# Reading an antibody interface with a helix-turn-helix protein

The target is a helix-turn-helix DNA binding domain protein. Its modelled binding site is largely helical, bordered by strands and loops.

Target sequence: MQKPASRIATDTADVLLAVFAGATVTHDQIGEVLEQQYALARKRVAYGSYVQVFGLIERQGVTSRYTGPNYTGVCLYTFPAA

Starting antibody Fv: VH: QVQLQESGPGLVKPSETLSLTCTVSGFSITGQFFHWVRQAPGKGLEWLGVIWDGGGTTYNTPFTSRLTISVDTSKNQFSLKLSSVTAADTAVYYCARQLFSYLLHWGQGTLVTVSS VL: EIVLTQSPDFQSVTPKEKVTITCRASQSLDFDLHWYQQKPDQSPKLLIKHGNTLMSGIPSRFSGSGSGTDFTLTINSLEAEDAATYYCQQNGYYPGTFGQGTKLEIK

Predicted starting complex, target first:
């Protein structure tokens, strides 16, 4: 199956929102789901794949924060509850 | 506070390599995307490329043969090398940090002049 | 490559007027188009993300609208400090691209 890049990004964002509802996760955890979804659609993951998906999830209420003060540590992503 | 600071020589001779460093302070660069963007005097913004966690890079098409972006995690820095420069490469060079899909934090920019 | 075409290239405006700047994308971006302001001798500053979402700390006279291929930046009741060049930008498709810029000057 071949999907347009924006459709696969939309589907991936929907999966992320469902899988991670109410959770706080890392970039790598998001990336793992993204890569699985793109592989199922027979698409390679590229930089633009990440940009599209990250833009979509932020519009759906995903926020970011750092684990340490003053932007130190790692960036975490908090997903809204379902 | 997140701060990005470009540094490097302001003058480069034609045919030589332009080399710049962006020093990032105030956060870990883990899980982040960092860009180089330039602006020739009086002209618009031109995207050069991006580096992300683990050193993956993507370069704008005109620069694929001349541009190298790299990261040094021990110094919390990333850098740009542009080989075989001409006067057309004279520009202000910006480093920028991406959040989600947009360029949120920008360095102040550094002018590089290519002149013989 | 996605071409972002801004209109107008240049506009000289009187304070308190409404200013409209457009950005047309050569392919649909859905909502993933961002607007930046660059004042003389300064770095770009993000004004609006995702076509219509105003960044924290940006005056409410700025607004954005549109999706797909047609996007608009509006400055309601222009102030002298708004004299700058404005750029639209996308990152969702390789290569990342900027519009050519719209320069606003105060009469």
């Amino acid at each position: 199956m071949q999907k347009p890049a924006s459709r696969i990004a939309t589907d991936t964002a929907d999966v992320l929102l469902a899988v991670f509802a109410g959770a706080t996760v890392t970039h790598d955890q998001i990336g793992e789901v993204l890569e699985q979804q793109y592989a199922l659609a027979r698409k390679r993951v590229a930089y633009g794949s990440y940009v599209q998906v990250f833009g979509l999830i932020e519009r759906q209420g995903v926020t970011s924060r750092y684990t340490g003060p003053n932007y130190t540590g790692v960036c975490l992503y908090t997903f809204p509850a379902a | 506070q997140v701060q990005l600071q470009e540094s490097g020589p302001g003058l480069v001779k034609p045919s030589e390599t332009l080399s710049l460093t962006c020093t990032v302070s105030g956060f870990s660069i883990t899980g982040q995307f960092f860009h180089w963007v330039r602006q020739a005097p009086g002209k618009g913004l031109e995207w050069l490329g991006v580096i992300w966690d683990g050193g993956g890079t993507t370069y704008n098409t005109p620069f694929t043969s001349r541009l190298t972006i790299s990261v040094d995690t021990s110094k919390n820095q990333f850098s740009l090398k542009l080989s075989s420069v001409t006067a057309a490469d004279t520009a202000v060079y910006y480093c920028a940090r991406q959040l989600f899909s947009y360029l949120l934090h920008w360095g102040q920019g550094t002018l590089v002049t290519v002149s013989s | 490559e996605i071409v972002l075409t801004q209109s107008p290239d240049f506009q000289s405006v009187t304070p308190k007027e409404k200013v409209t700047i457009t950005c047309r994308a050569s392919q649909s971006l859905d909502f993933d188009l961002h607007w930046y302001q660059q004042k003389p001798d300064q770095s770009p500053k993000l004004l609006i993300k995702h076509g219509n979402t105003l960044m924290s700390g940006i005056p409410s006279r700025f607004s954005g609208s549109g999706s797909g291929t047609d996007f608009t930046l509006t400055i309601n009741s222009l102030e002298a400090e708004d004299a700058a060049t404005y750029y639209c930008q996308q990152n969702g498709y390789y290569p990342g691209t900027f519009g050519q810029g719209t320069k606003l000057e105060i009469k």

All structures are computer models, and every binding effect is predicted from them rather than measured. Numbering is sequential along each chain, and antibody residues are marked heavy or light. Each candidate is built from and compared with the reference, the best design so far.

## The heavy and light CDR3 loops

Heavy Phe100 nestles against target Phe54, Glu58, Val62, Ser64 and Tyr77. How would glutamate in its place change the predicted interaction?

Result: It would weaken it greatly. No reliable pose emerges, probably because a negative charge suits neither this largely nonpolar patch nor target Glu58.

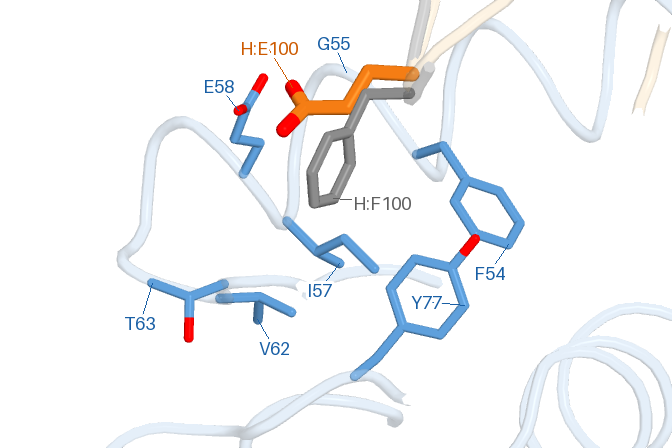
Glutamate (orange) in place of heavy Phe100 (gray), overlaid on the reference pose, with target residues including Phe54, Glu58 and Tyr77 in blue. Throughout, dashed lines are the polar contacts of just the one model drawn; the text counts only contacts that most of the models share.

Light Gly92 hydrogen-bonds through its backbone to target Gln52. Is methionine in its place harmful or helpful to the modelled complex?

Result: Neither; it is roughly neutral, and glycine stays. Methionine keeps the bond and reaches target Ala5, while light Asn91 gains a hydrogen bond to target Tyr47. Extra contacts need not bring a benefit.

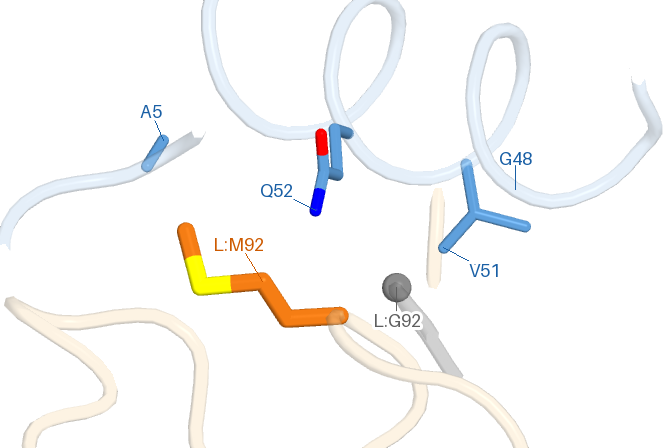
Methionine in place of light Gly92, with target Ala5, Val51 and Gln52.

At those same contacts, does combining leucine in place of heavy Phe100 with serine in place of light Gly92 weaken or strengthen the predicted association?

Result: It weakens it sharply, leaving the pose uncertain. Leucine may fill the ring's space poorly, but neither change is tested alone.

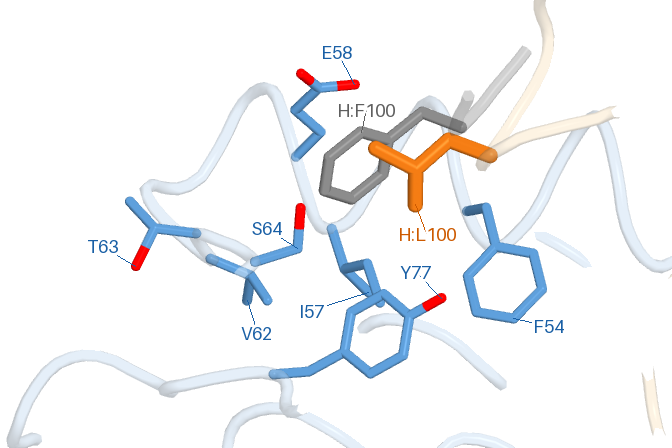
Leucine in place of heavy Phe100, with target Phe54, Val62 and Tyr77.

## Around target Tyr47, Val51 and Gln52

Heavy Trp52 rests on target Tyr47, and light Asn91 on target Val51. Is there any predicted binding penalty from phenylalanine in place of Trp52 plus leucine in place of Asn91?

Result: None; it is a large bonus, and both changes enter the reference. Heavy Phe52 now meets target His27, while light Leu91 stays against target Val51. Leucine plausibly suits that nonpolar neighbour better than an amide does, though either change could supply the gain.

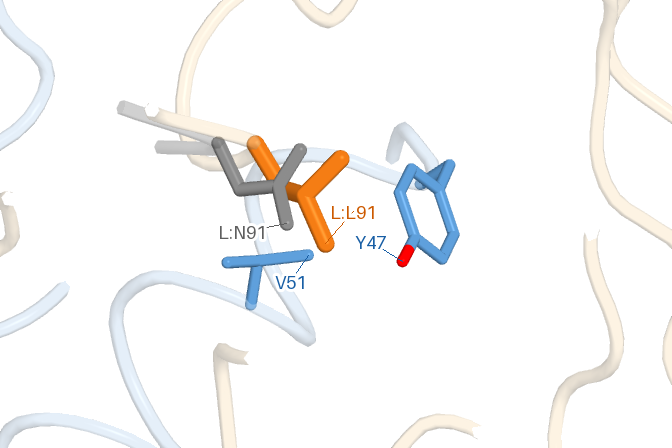
Leucine in place of light Asn91, with target Tyr47 and Val51.

Is leucine in place of light Gly92, the backbone partner of target Gln52, an upgrade over this reference for predicted binding?

Result: No, it is a steep downgrade, with no dependable pose. Since methionine is tolerated earlier, size alone cannot explain it; branching or the new neighbour, light Leu91, may matter.

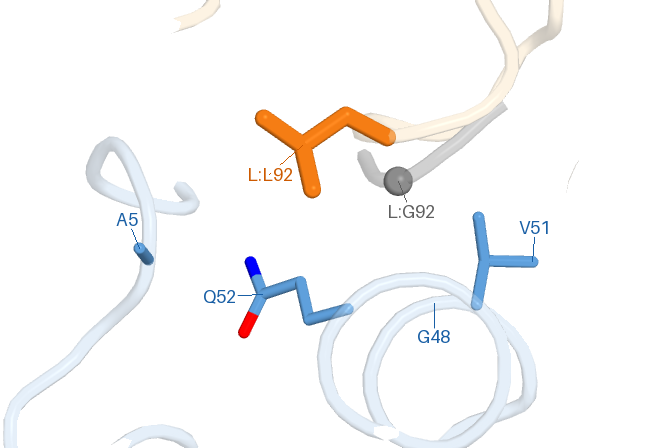
Leucine in place of light Gly92, with target Ala5, Val51 and Gln52.

Heavy Arg97 lies against target Tyr66 and hydrogen-bonds to it, while light Gly92 bonds to target Gln52. In the model, does isoleucine in place of Arg97 plus phenylalanine in place of Gly92 tighten or loosen the complex?

Result: It loosens it considerably. Heavy Ile97 finds no steady partner, and light Phe92 touches target Gln52 without the backbone bond. Heavy Phe52 gains target Tyr47, but light His50 loses target Gly55. Either missing hydrogen bond could contribute.

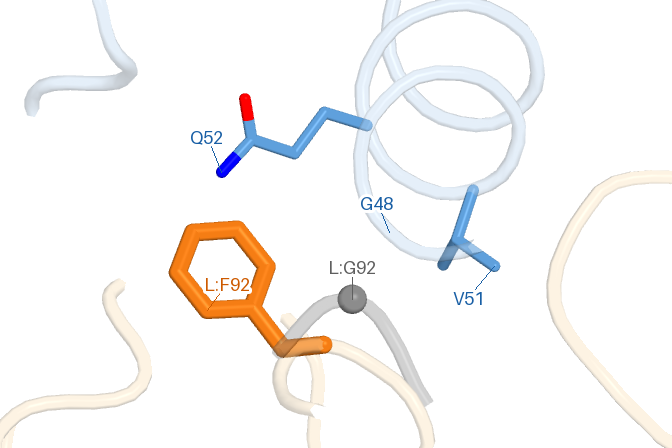
Phenylalanine in place of light Gly92, with target Gly48, Val51 and Gln52.

Heavy Val50 touches target Tyr47, and heavy Ser101 touches target Val51. How would tryptophan in place of Val50 plus valine in place of Ser101 change the predicted interaction?

Result: It would weaken it greatly, and the model settles on no clear pose. Both side chains grow, so crowding at either position is plausible.

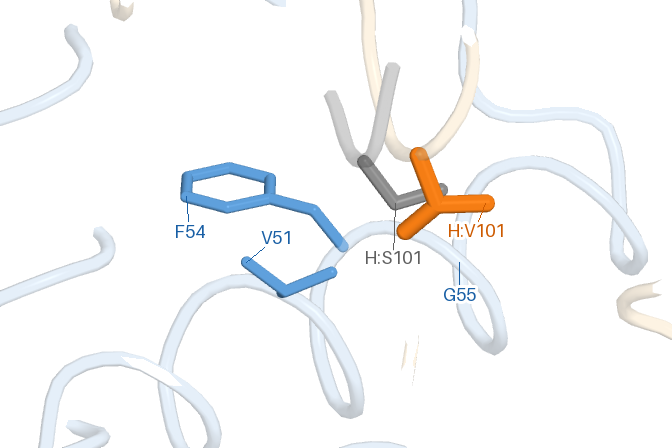
Valine in place of heavy Ser101, with target Val51, Phe54 and Gly55.

## The first and second heavy loops and their neighbours

Heavy Asp53 starts near the like charge of target Asp28 but has no steady target contact in the reference. Is histidine in its place harmful or helpful to the modelled complex?

Result: Very harmful. No trustworthy pose remains, and the reference's contacts do not explain why.

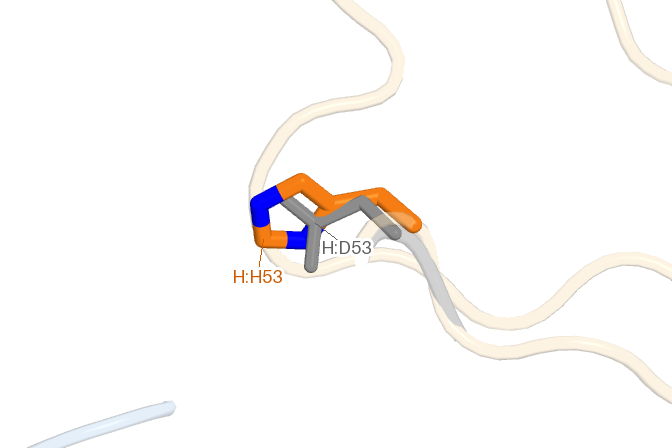
Histidine in place of heavy Asp53, overlaid on the reference pose, with no target residue near enough to draw.

Heavy His35 touches and hydrogen-bonds to target Tyr47, while light Phe31 leans on target Arg59. Does tyrosine in place of His35 plus aspartate in place of Phe31 weaken or strengthen the predicted association?

Result: It weakens it markedly. Light Asp31 forms a salt bridge with target Arg59, but heavy Tyr35 only grazes target Val51, and the pose shifts. Despite new contacts from the first heavy loop, heavy Val50 and Gln98 both lose target Tyr47. That disruption may outweigh the new charge pair.

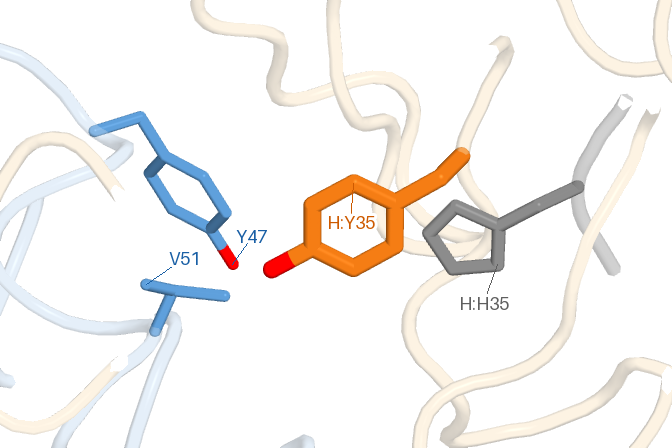
Tyrosine in place of heavy His35, with target Tyr47 and Val51.

Heavy Gln32 just brushes target Cys75, and heavy Ser101 meets target Val51. Is there any predicted binding penalty from histidine in place of Gln32 plus isoleucine in place of Ser101?

Result: Yes, a large one. Heavy His32 remains marginal, while heavy Ile101 adds target Gly55. Other gains include a salt bridge from light Asp32 to target Arg59, yet heavy His35 loses target Tyr47 entirely. Bulk at heavy position 101 may displace nearby contacts, though it is never tested alone.

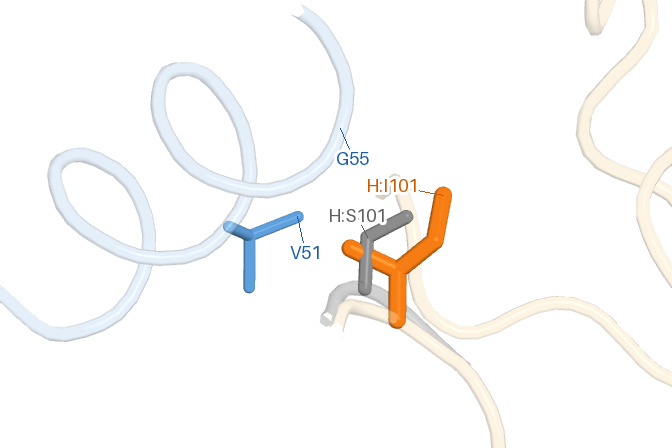
Isoleucine in place of heavy Ser101, with target Val51 and Gly55.

## The partners of target Glu58 and Tyr47

Light Lys49, a framework residue, forms a salt bridge with target Glu58. Is tyrosine in its place an upgrade for predicted binding?

Result: No, it is a major downgrade, without a reliable pose. The likely reason is that a neutral ring cannot replace the charge pairing.

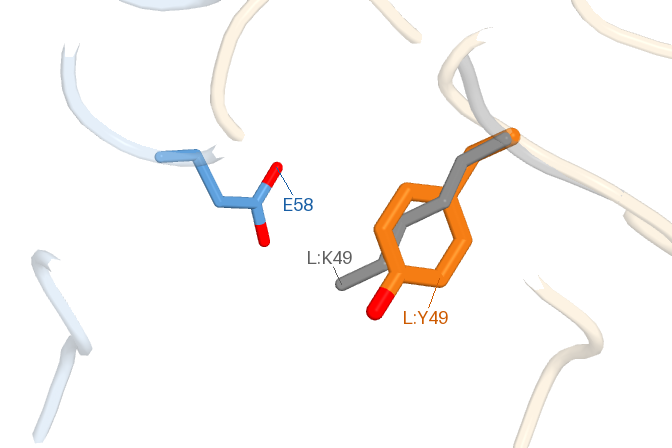
Tyrosine in place of light Lys49, overlaid on the reference pose, with target Glu58.

Heavy Phe100 retains its original contacts and now also touches target Thr63. In the model, does tyrosine in its place tighten or loosen the complex?

Result: It loosens it severely, and no convincing pose appears. Tyrosine adds only a hydroxyl, suggesting a snug site with little room for a polar group.

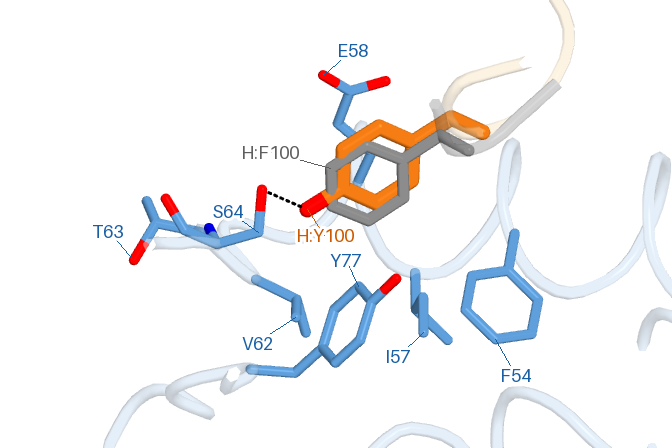
Tyrosine in place of heavy Phe100, with target Phe54, Thr63 and Tyr77.

How would alanine in place of heavy His35, a hydrogen-bond partner of target Tyr47, change the predicted interaction?

Result: It would weaken it greatly, leaving the pose unresolved. Alanine lacks both the ring and its bonding ability. Alongside the tyrosine candidate at this position, this suggests that histidine's particular size and polarity matter.

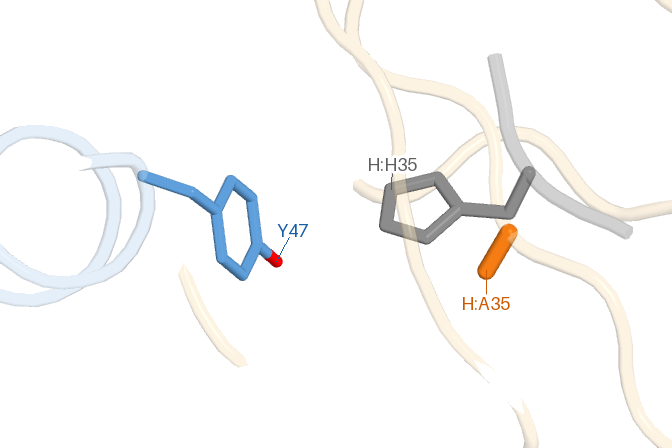
Alanine in place of heavy His35, with target Tyr47.

## The heavy CDR2 edge and the light loops

Heavy Gly56 has no regular contact with the target. Is arginine in its place harmful or helpful to the modelled complex?

Result: Helpful, and this candidate becomes the reference. Heavy Arg56 forms a salt bridge with target Glu35, while heavy Phe52 trades target His27 for Ala46 and Tyr47. The long, positive side chain probably earns the gain, even though heavy Asp53 again approaches target Asp28.

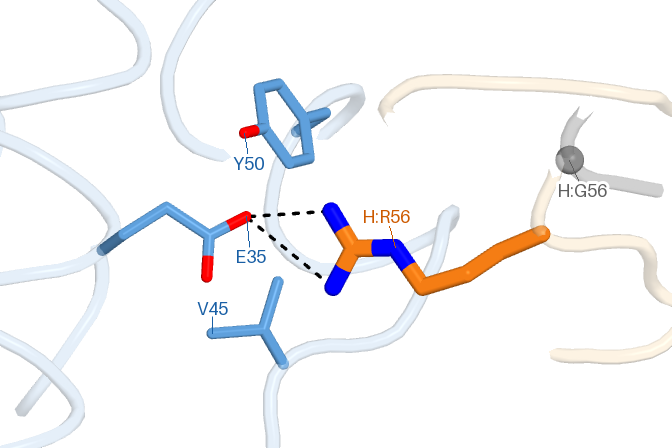
Arginine in place of heavy Gly56, with target Glu35, Val45 and Tyr50.

Light His50 sits against target Gly55 and Arg59 and hydrogen-bonds to target Glu58. Does tryptophan in its place weaken or strengthen the predicted association?

Result: It weakens it substantially. Tryptophan keeps the same contacts, so they do not explain the loss; its larger ring may strain the fit.

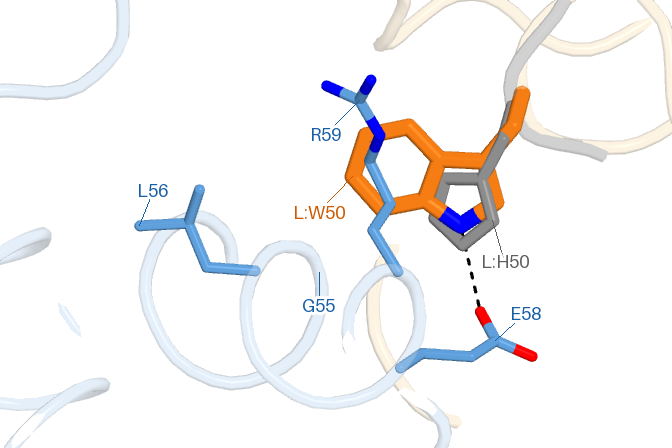
Tryptophan in place of light His50, with target Gly55, Glu58 and Arg59.

Light Gly92 still bonds to target Gln52. With heavy Arg56 present, is there any predicted binding penalty from leucine in place of Gly92?

Result: Yes, a penalty. Leucine touches target Gln52 but loses the backbone hydrogen bond, apparently a poor exchange.

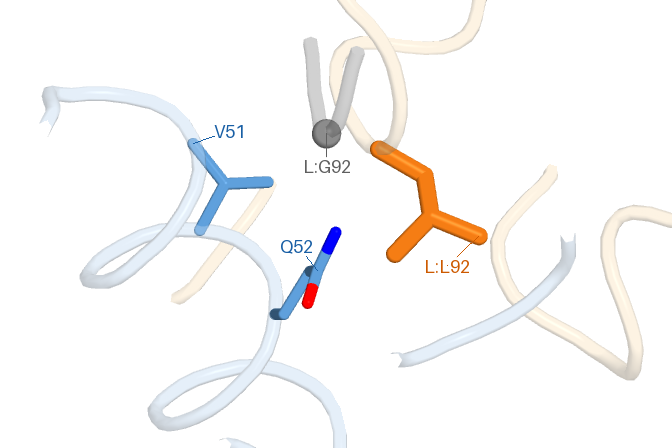
Leucine in place of light Gly92, with target Val51 and Gln52.

## The whole interface

The best design has phenylalanine in place of heavy Trp52, arginine in place of heavy Gly56 and leucine in place of light Asn91. Its interface is modelled with confidence, and it is predicted to bind far better than the start.

Final sequence: VH: QVQLQESGPGLVKPSETLSLTCTVSGFSITGQFFHWVRQAPGKGLEWLGVIFDGGRTTYNTPFTSRLTISVDTSKNQFSLKLSSVTAADTAVYYCARQLFSYLLHWGQGTLVTVSS VL: EIVLTQSPDFQSVTPKEKVTITCRASQSLDFDLHWYQQKPDQSPKLLIKHGNTLMSGIPSRFSGSGSGTDFTLTINSLEAEDAATYYCQQLGYYPGTFGQGTKLEIK

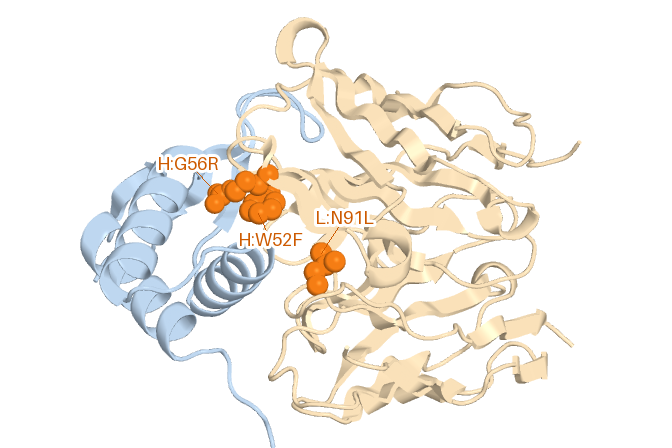
The final complex, with the target pale blue, the binder pale orange and the changed side chains as orange spheres.

For this target, the predictions favor phenylalanine at heavy 100 against target Phe54, Val62 and Tyr77, plus positive side chains at light 49 and heavy 56 for target Glu58 and Glu35. They favor heavy Phe52 and light Leu91 as a nonpolar pair around target Tyr47 and Val51. They also favor preserving hydrogen bonds from light His50 to target Glu58, from the light Gly92 backbone to target Gln52 and, less certainly, from heavy Arg97 to target Tyr66.

Heavy Asp53, which hydrogen-bonds to target His27 and Tyr50 in the final model, is best kept. So is heavy His35, although its contact with target Tyr47 does not persist there.

The predictions discourage glutamate or tyrosine at heavy 100, tyrosine at light 49, tryptophan at light 50, leucine at light 92 and, on paired evidence only, extra bulk at heavy 50 or 101.